Substitutions in a minibinder against the regulator of nucleoside diphosphate kinase

The target is the regulator of nucleoside diphosphate kinase from Phreatobacter oligotrophus.

Target sequence: MTTTLSTAPRRARGRPAIIVSDVDHRIVTGLATGALDRLPAVAEALLDEMDRARIVPAAKRPADVAGLGSRITYRDHEGRERTVDLVLPAQADIHDGRISILTPVGAALIGLSPGQSFTWQGPAGHDRSLTVTAVSPVS

Starting binder: NKELVEEFEKLYENPENWDKLEELLDKYYKEFKKADGKLGRIMKDLKKAIREKDEEEIDFYFFHFLVQLIPFLKNQ

This is the structural model for those sequences.
Amino acid sequence: MTTTLSTAPRRARGRPAIIVSDVDHRIVTGLATGALDRLPAVAEALLDEMDRARIVPAAKRPADVAGLGSRITYRDHEGRERTVDLVLPAQADIHDGRISILTPVGAALIGLSPGQSFTWQGPAGHDRSLTVTAVSPVS
Amino acid sequence: NKELVEEFEKLYENPENWDKLEELLDKYYKEFKKADGKLGRIMKDLKKAIREKDEEEIDFYFFHFLVQLIPFLKNQ
């Protein structure tokens, strides 16, 4: 039996380093640091991702790599597709499709490109996953 | 105010308590909806996800609920 399902840790090894712009890296690190008290699980996950990220200048982030302001289509584990804009917490409005980076889905999306997946642990250790199918630069 | 956020989080962490999470949402729904329509709408969608036992939707709406709840409670 493999360790790929219910026993995978939240900071699972085997996640590739993501590409993050220098601008996004600075903003997300600040947000996550400030959220450690109130949203520790998401904040710690974001800080871990930012610590191991490959940082590039904003002009050199590939257009199909999700960042703040990206429009992202992804498929969840049950095959459901959503299209969302990845934004700062103050800009979030889930009914307008804008989701906060300070959510598990938002933290999972940053740095991914089409075909890439992210898995994390939800309540009671149940795995959650998503696969990105499209990324568009919005601004 | 942190105590209420922690109560919601505690109930969310264990799916066996999601019926109690729904009850807590119901307890505050009318008050929060009247004060903040967007918060009320997220609470309604989260409650629907719980009734439908849709774990992906529960996770999705729960954290967006927290993102709006925290600043709402600060402005009380």

All structures here were predicted by computer, and every outcome is a computed score of the interface rather than a measurement.

Trial 1. The binder substitutions Tyr12→Ile, Asp45→Ala and His64→Phe gave a design far inferior by the score to the incumbent, at this point the starting binder. Tyr12 had rested on the target's Pro123, Asp45 had hydrogen-bonded to its His95, and His64 had lain against its Ile94, Ile99 and Thr103. With three helices altered at once, no reliable complex was predicted, and no one substitution could be blamed.

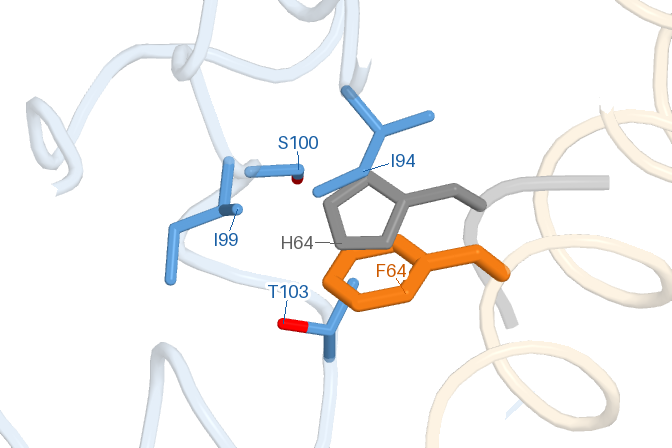
Binder His64→Phe beside target Ile94, Ile99, Ser100 and Thr103, with the old side chain gray, the new one orange and target residues blue. These views use one predicted model apiece and draw its polar contacts as dashes; the text follows the consensus of the predictions, so the two can differ.

Trial 2. Glu57→Tyr, in binder helix 4, was inferior by the score. The glutamate had formed salt bridges with the target's Arg80 and Arg82. Tyrosine lay against both but, being neutral, could not pair with their charges. That probably cost more than was gained from a new contact between binder Val67 and target Pro89.

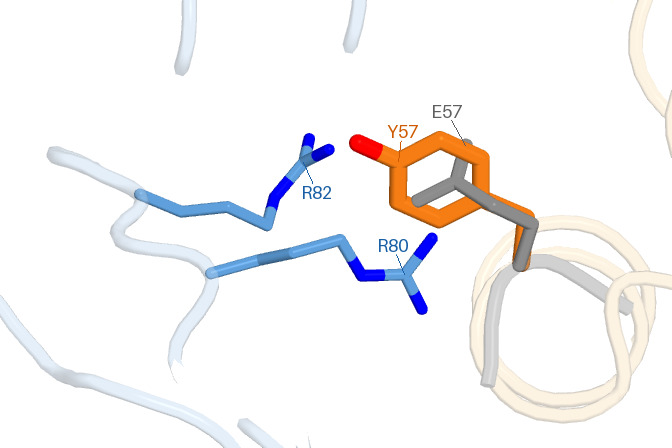
Binder Glu57→Tyr with target Arg80 and Arg82.

Trial 3. With Lys2→Glu, Tyr12→Ile and Asp59→Lys, the binder scored as far inferior. Lys2 had only grazed the target's Arg38, but Tyr12 had covered its Pro123 and Asp59 had paired with its Arg128. The variant could not be placed with confidence. Facing an arginine with lysine and removing a ring from the proline were both plausible causes.

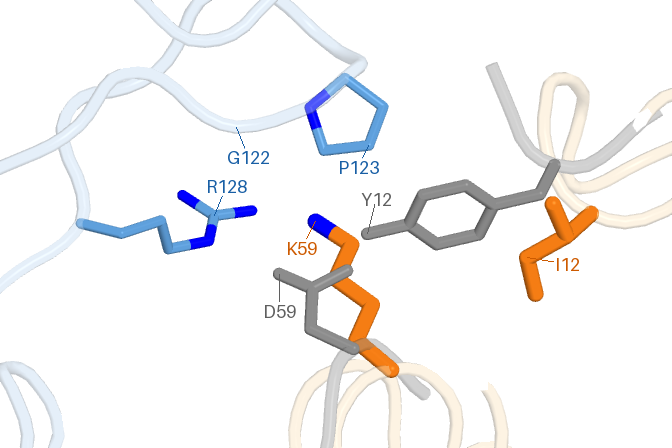
Binder Asp59→Lys and Tyr12→Ile near target Gly122, Pro123 and Arg128.

Trial 4. Asp45→Arg, Phe63→Ala and His64→Tyr were together far inferior by the score. The original residues had touched the target at His95, at Thr103 and Pro104, and at Ile94, Ile99 and Thr103, respectively. Again no dependable binding arrangement emerged. Alanine may have left a hollow while tyrosine crowded the next position, though the loss of Asp45's hydrogen bond could also have mattered.

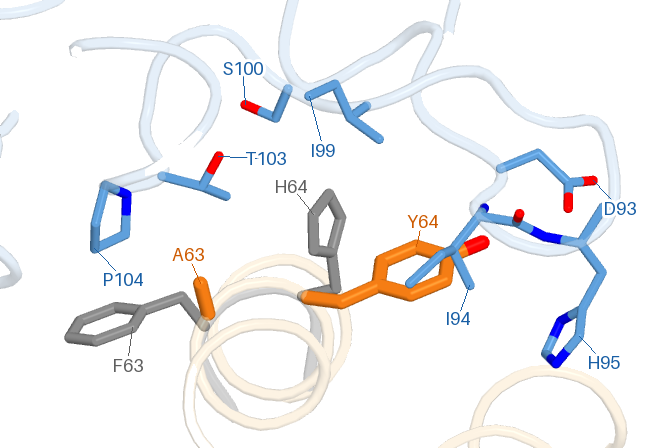
Binder His64→Tyr and Phe63→Ala, overlaid on the earlier design's pose, with target Asp93 to His95, Ile99, Ser100, Thr103 and Pro104.

Trial 5. Arg41→Val, Phe60→Tyr and Tyr61→Lys produced an inferior design by the score. Each position kept its target partners: His95 for 41; Arg82, Ile94 and Ile99 for 60; and Ile94 for 61. Binder His64, however, lost touch with target Thr103. Bringing a hydroxyl and a charge to the two isoleucines may have suited that nonpolar surface poorly.

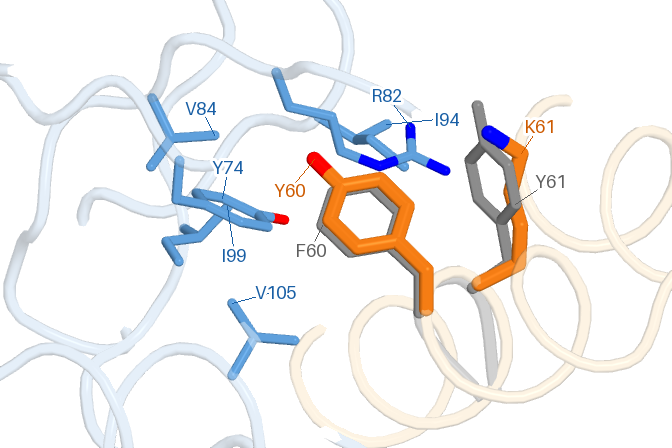
Binder Phe60→Tyr and Tyr61→Lys with target Tyr74, Arg82, Val84, Ile94, Ile99 and Val105.

Trial 6. Glu56→Gln, Glu57→Gln and Phe60→Pro left the binder far inferior by the score. Neutralizing Glu56 might have eased repulsion from the target's Asp76, but Glu57's charge had engaged its Arg80 and Arg82, and Phe60 had covered its Arg82, Ile94 and Ile99. No trustworthy complex was predicted. Proline, lacking a backbone amide hydrogen, may also have disrupted helix 4.

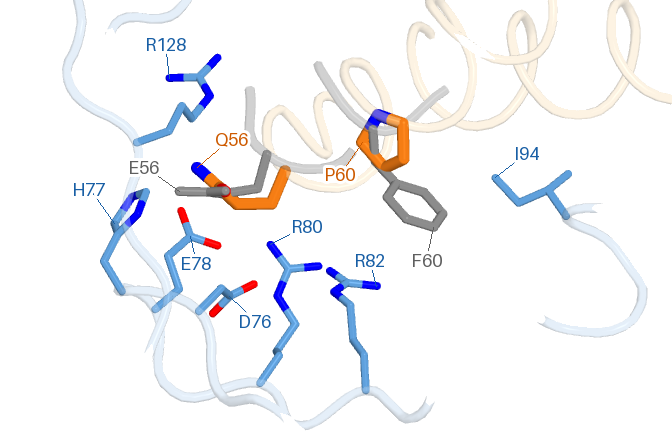
Binder Glu56→Gln and Phe60→Pro near target Asp76 to Glu78, Arg80, Arg82, Ile94 and Arg128.

Trial 7. On its own, Phe63→Ile was inferior by the score. The ring had sat against the target's Thr103 and Pro104, and without it the binder's placement became uncertain. Since isoleucine is also hydrophobic, the site appeared to need the reach or flat face of phenylalanine.

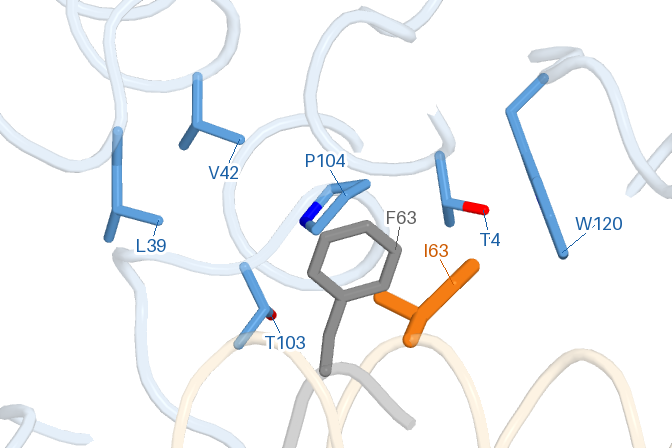
Binder Phe63→Ile amid target Thr4, Leu39, Val42, Thr103, Pro104 and Trp120.

Trial 8. The score judged the combination of Glu9→Ala, Arg41→Val and Leu66→Met inferior. Position 9 traded a glancing contact with the target's Arg38 for packing on its Leu5, while 41 stayed on its His95 and 66 still skimmed its Leu39. Binder Val67 reached target Pro89, but binder Glu56 approached the like-charged target Glu78. These small shifts offered no clear explanation.

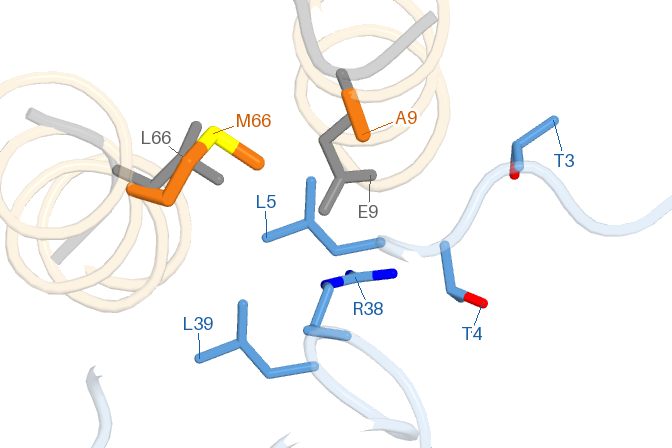
Binder Glu9→Ala and Leu66→Met near target Thr3, Thr4, Leu5, Arg38 and Leu39.

Trial 9. Glu13→Asp, Glu57→Asp and Asp59→Glu proved superior by the score, and all three entered the new incumbent. Position 13 remained on the fringe of the target's Pro123 and Ala124, and Asp57 kept both arginine salt bridges. The longer Glu59 left target Arg128 to lie against Pro104 and Trp120, hydrogen-bonding to the latter. Binder His64 gained a hydrogen bond to the backbone of target Ser100, and binder Val67 met target Pro89, though binder Glu56 neared target Glu78. The new reach at 59 was a plausible source of the gain, but it was not tested alone.

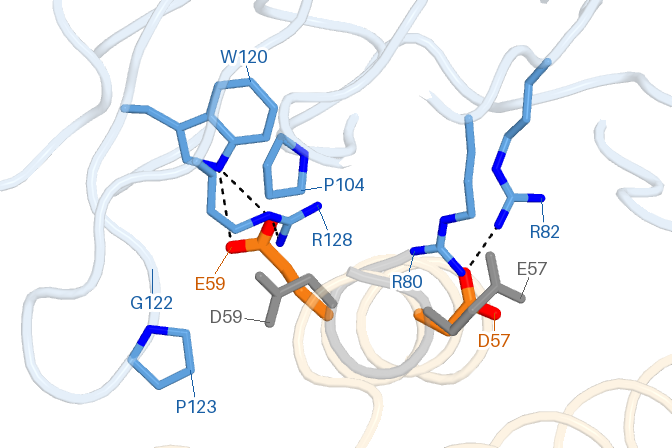
Binder Asp59→Glu and Glu57→Asp with target Arg80, Arg82, Pro104, Trp120, Gly122, Pro123 and Arg128.

Trial 10. Pro71→Arg, late in helix 4, was far inferior by the score to the new incumbent. The proline had made no lasting contact, whereas arginine reached the target's Pro89 and Ala90. Meanwhile binder Glu59 lost target Pro104, and binder His64 and Val67 lost their hydrogen bond and packing with target Ser100. The long side chain seemed to gain its edge contacts by unseating the middle of the helix.

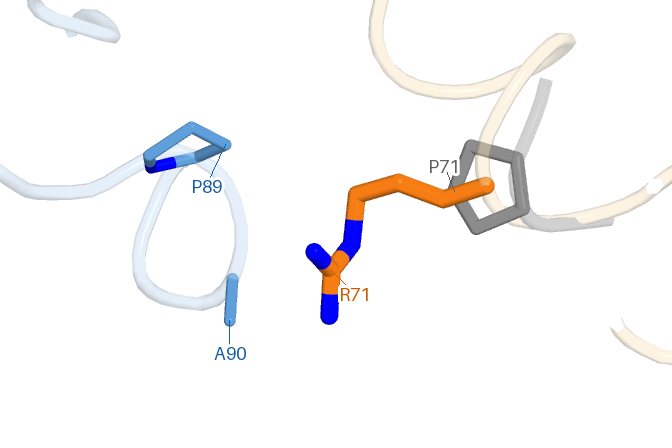
Binder Pro71→Arg with target Pro89 and Ala90.

Trial 11. Arg41→Ile, Asp54→Glu and Phe60→Trp also came out far inferior by the score. Ile41 stayed on the target's His95, but lengthening loop residue 54 cost its salt bridge to target Arg80. Tryptophan added target Arg82 and Val105 to the two isoleucines that Phe60 touched, while binder Glu56 came off target Asp76 and His64 lost its hydrogen bond to target Ser100. The larger ring may have propped the helix away, although the missing salt bridge was an equally credible cause.

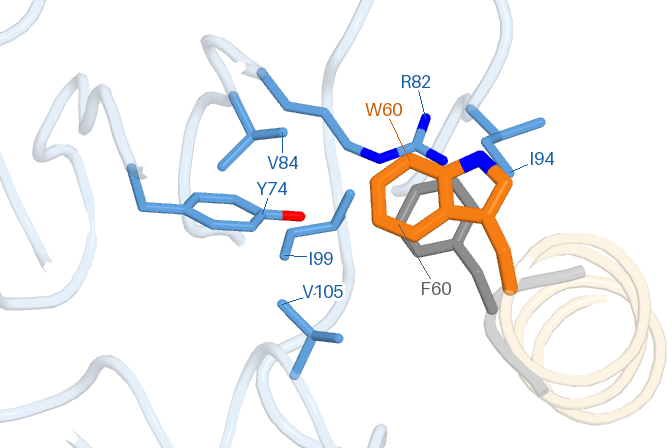
Binder Phe60→Trp among target Tyr74, Arg82, Val84, Ile94, Ile99 and Val105.

Trial 12. Paired, Lys38→Tyr and Ile70→Glu were inferior by the score. Binder Lys38, in helix 3, had formed a salt bridge with the target's Asp93, albeit near its Arg98. Tyrosine spread across target Ala92, Asp93 and His95 and hydrogen-bonded to the Ile94 backbone. Glu70 lay against target Arg38, as isoleucine had, without forming a salt bridge, and binder Val67 lost target Ser100. The added contacts apparently did not repay what was lost.

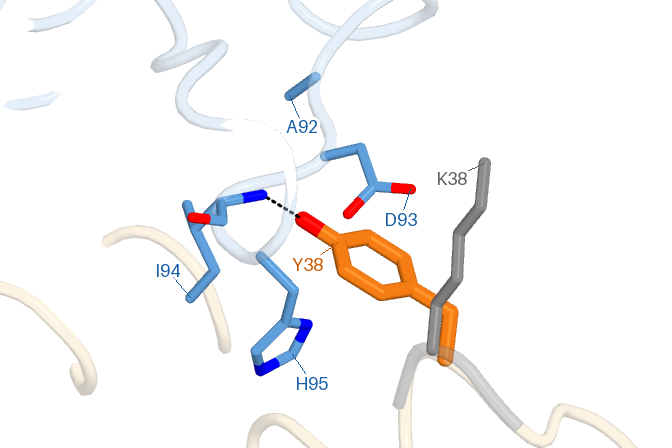
Binder Lys38→Tyr with target Ala92, Asp93, Ile94 and His95.

Trial 13. Ile70→Gln alone made the design inferior by the score. Isoleucine had packed against the target's Arg38, which glutamine only brushed. Arginine has a hydrocarbon stem as well as a charged tip, and this position seemed better served by nonpolar bulk than by a polar group.

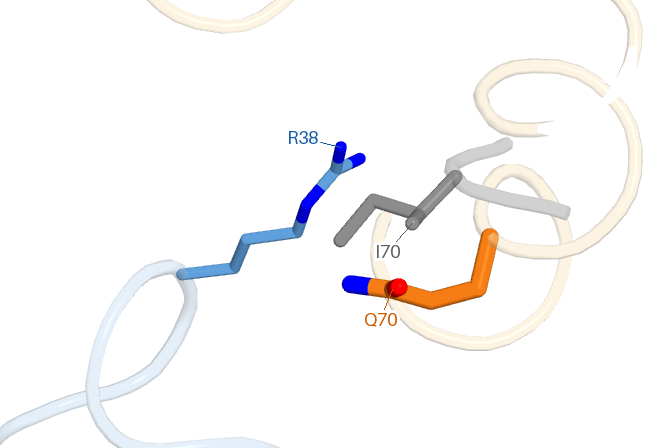
Binder Ile70→Gln with target Arg38.

Trial 14. Lys2→Asp was roughly level with the incumbent by the score and was not retained. Lys2 had no persistent partner, and aspartate formed a salt bridge with the target's Arg38. An exposed ion pair at the tip of helix 1 may have been worth little, since water competes for both charges.

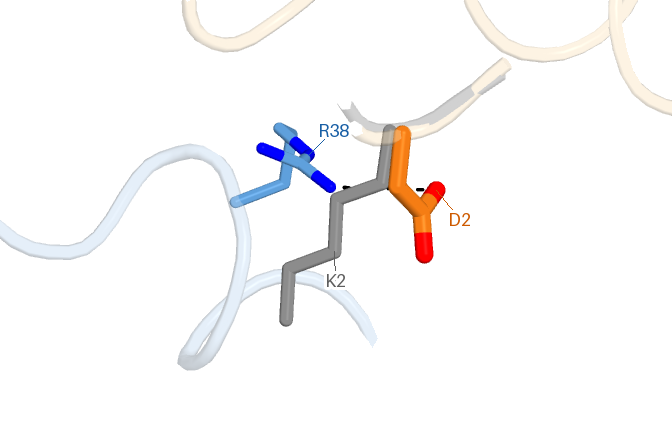
Binder Lys2→Asp with target Arg38.

Trial 15. Glu9→Lys with Pro71→Arg was inferior by the score. Where glutamate had grazed the target's Arg38, Lys9 hydrogen-bonded to its backbone. Arg71 again met target Pro89 and Ala90, and binder His64 and Val67 again lost their interactions with target Ser100. The deficit was smaller than with Arg71 alone, suggesting that Lys9 partly compensated.

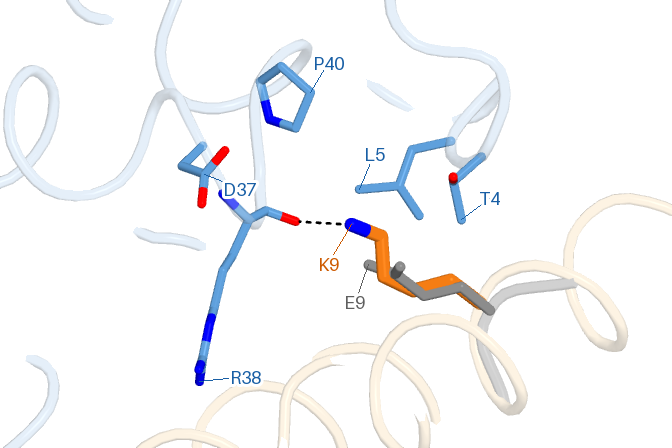
Binder Glu9→Lys near target Thr4, Leu5, Asp37, Arg38 and Pro40.

Trial 16. Glu55→Asp, Glu59→Gln and Ile70→Val yielded a far inferior design by the score. Position 55 lost its hydrogen bond to the target's His126 and only skimmed its Arg128. Gln59 abandoned target Pro104 and Trp120 for Pro123 and Arg128, Val70 scarcely reached target Arg38, and binder His64 lost its bond to target Ser100. Two shortened side chains and a neutralized one probably loosened helix 4 along its length.

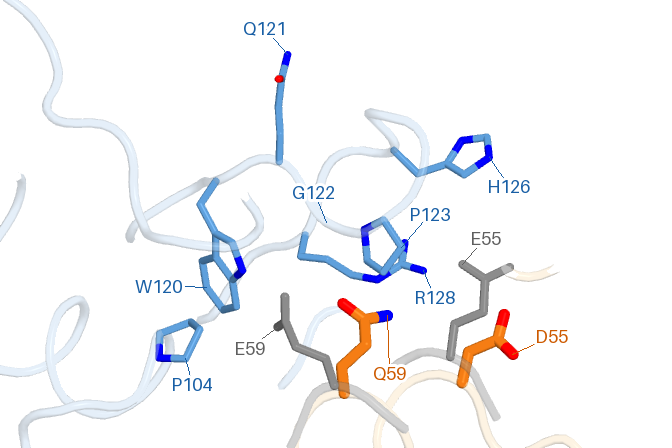
Binder Glu59→Gln and Glu55→Asp with target Pro104, Trp120 to Pro123, His126 and Arg128.

Trial 17. Phe8→Leu, in helix 1, was superior by the score and was carried into the incumbent. Neither side chain made steady contact with the target. The only change at the interface was that binder Asp54 no longer sat near the like-charged target Glu78. The binder's helices may have settled differently, but the contacts did not really account for the gain.

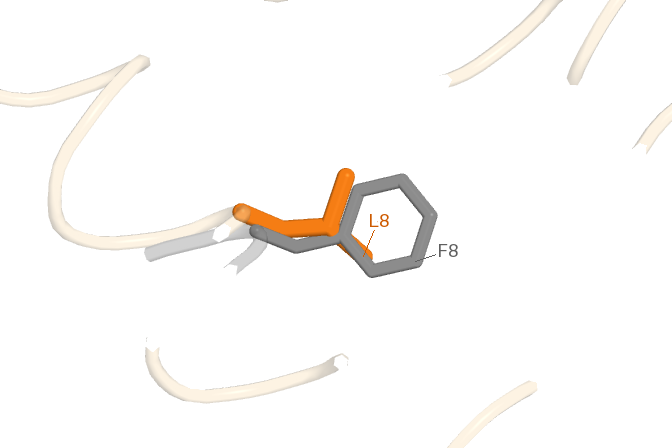
Binder Phe8→Leu, with no target residue near enough to be drawn.

Trial 18. Glu9→Lys and His64→Ala together were superior by the score, and both were kept. Lys9 replaced faint contacts with the target's Arg38 and Leu39 by a hydrogen bond to the Arg38 backbone. Ala64 touched only target Ile94, giving up Ile99, Thr103 and the Ser100 hydrogen bond, and binder Arg41 left target His95. That hydrogen bond was therefore dispensable here, although its loss had accompanied several setbacks. Alanine favors helices and may have relieved crowding, but its share could not be separated from that of Lys9.

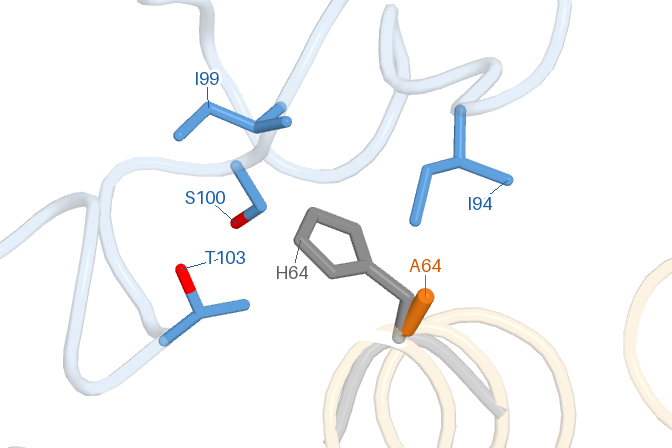
Binder His64→Ala with target Ile94, Ile99, Ser100 and Thr103.

This last incumbent was the best design overall, far superior to the start by the score and with a confidently predicted interface. It carried Phe8→Leu, Glu9→Lys, Glu13→Asp, Glu57→Asp, Asp59→Glu and His64→Ala.

Final binder: NKELVEELKKLYDNPENWDKLEELLDKYYKEFKKADGKLGRIMKDLKKAIREKDEEDIEFYFFAFLVQLIPFLKNQ

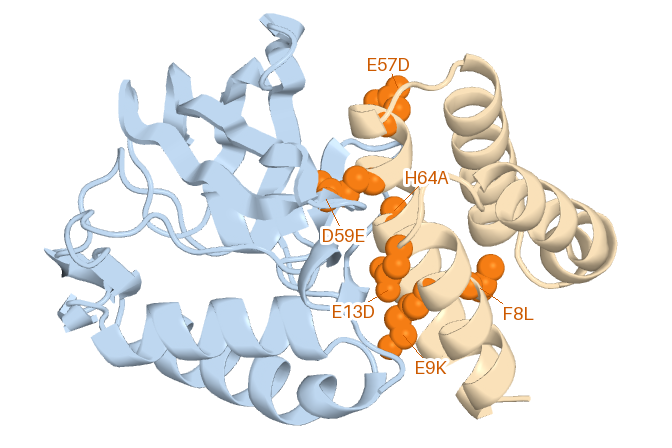
The whole final complex, with the target pale blue, the binder pale orange and the side chains that differ from the start as orange spheres.

The predictions favored a binder whose helix 4 carried most of the interface, with a nonpolar face. Phe60 and Tyr61 covered the target's Ile94, Phe63 lay on its Leu39, Thr103 and Pro104, Val67 met its Pro89 and Ser100, and Ile70 packed on its Arg38 and Leu39. Single substitutions supported Phe63 and Ile70 most directly. Alanine sufficed at 64, at least alongside Lys9.

At the start of that helix, the predictions favored acids: Asp54 and Asp57 for the target's Arg80 and Arg82, Glu55 for its His126 and Arg128, and Glu59 for its Trp120. Around the edge, Lys9 bonded to the backbone of target Arg38, Asp45 bonded to target His95, and Tyr12, Pro15 and Trp18 gathered around target Pro123. Leucine was preferred to phenylalanine at 8, away from the interface.

The predictions argued against arginine at 71, tyrosine in place of the acid at 57, isoleucine at 63 and glutamine at 70. Replacing Tyr12, Asp45 or Phe60, or putting a larger ring at 64, also fared poorly, though only in combinations. Extra contacts at the rim were not worth disturbing the seating of helix 4.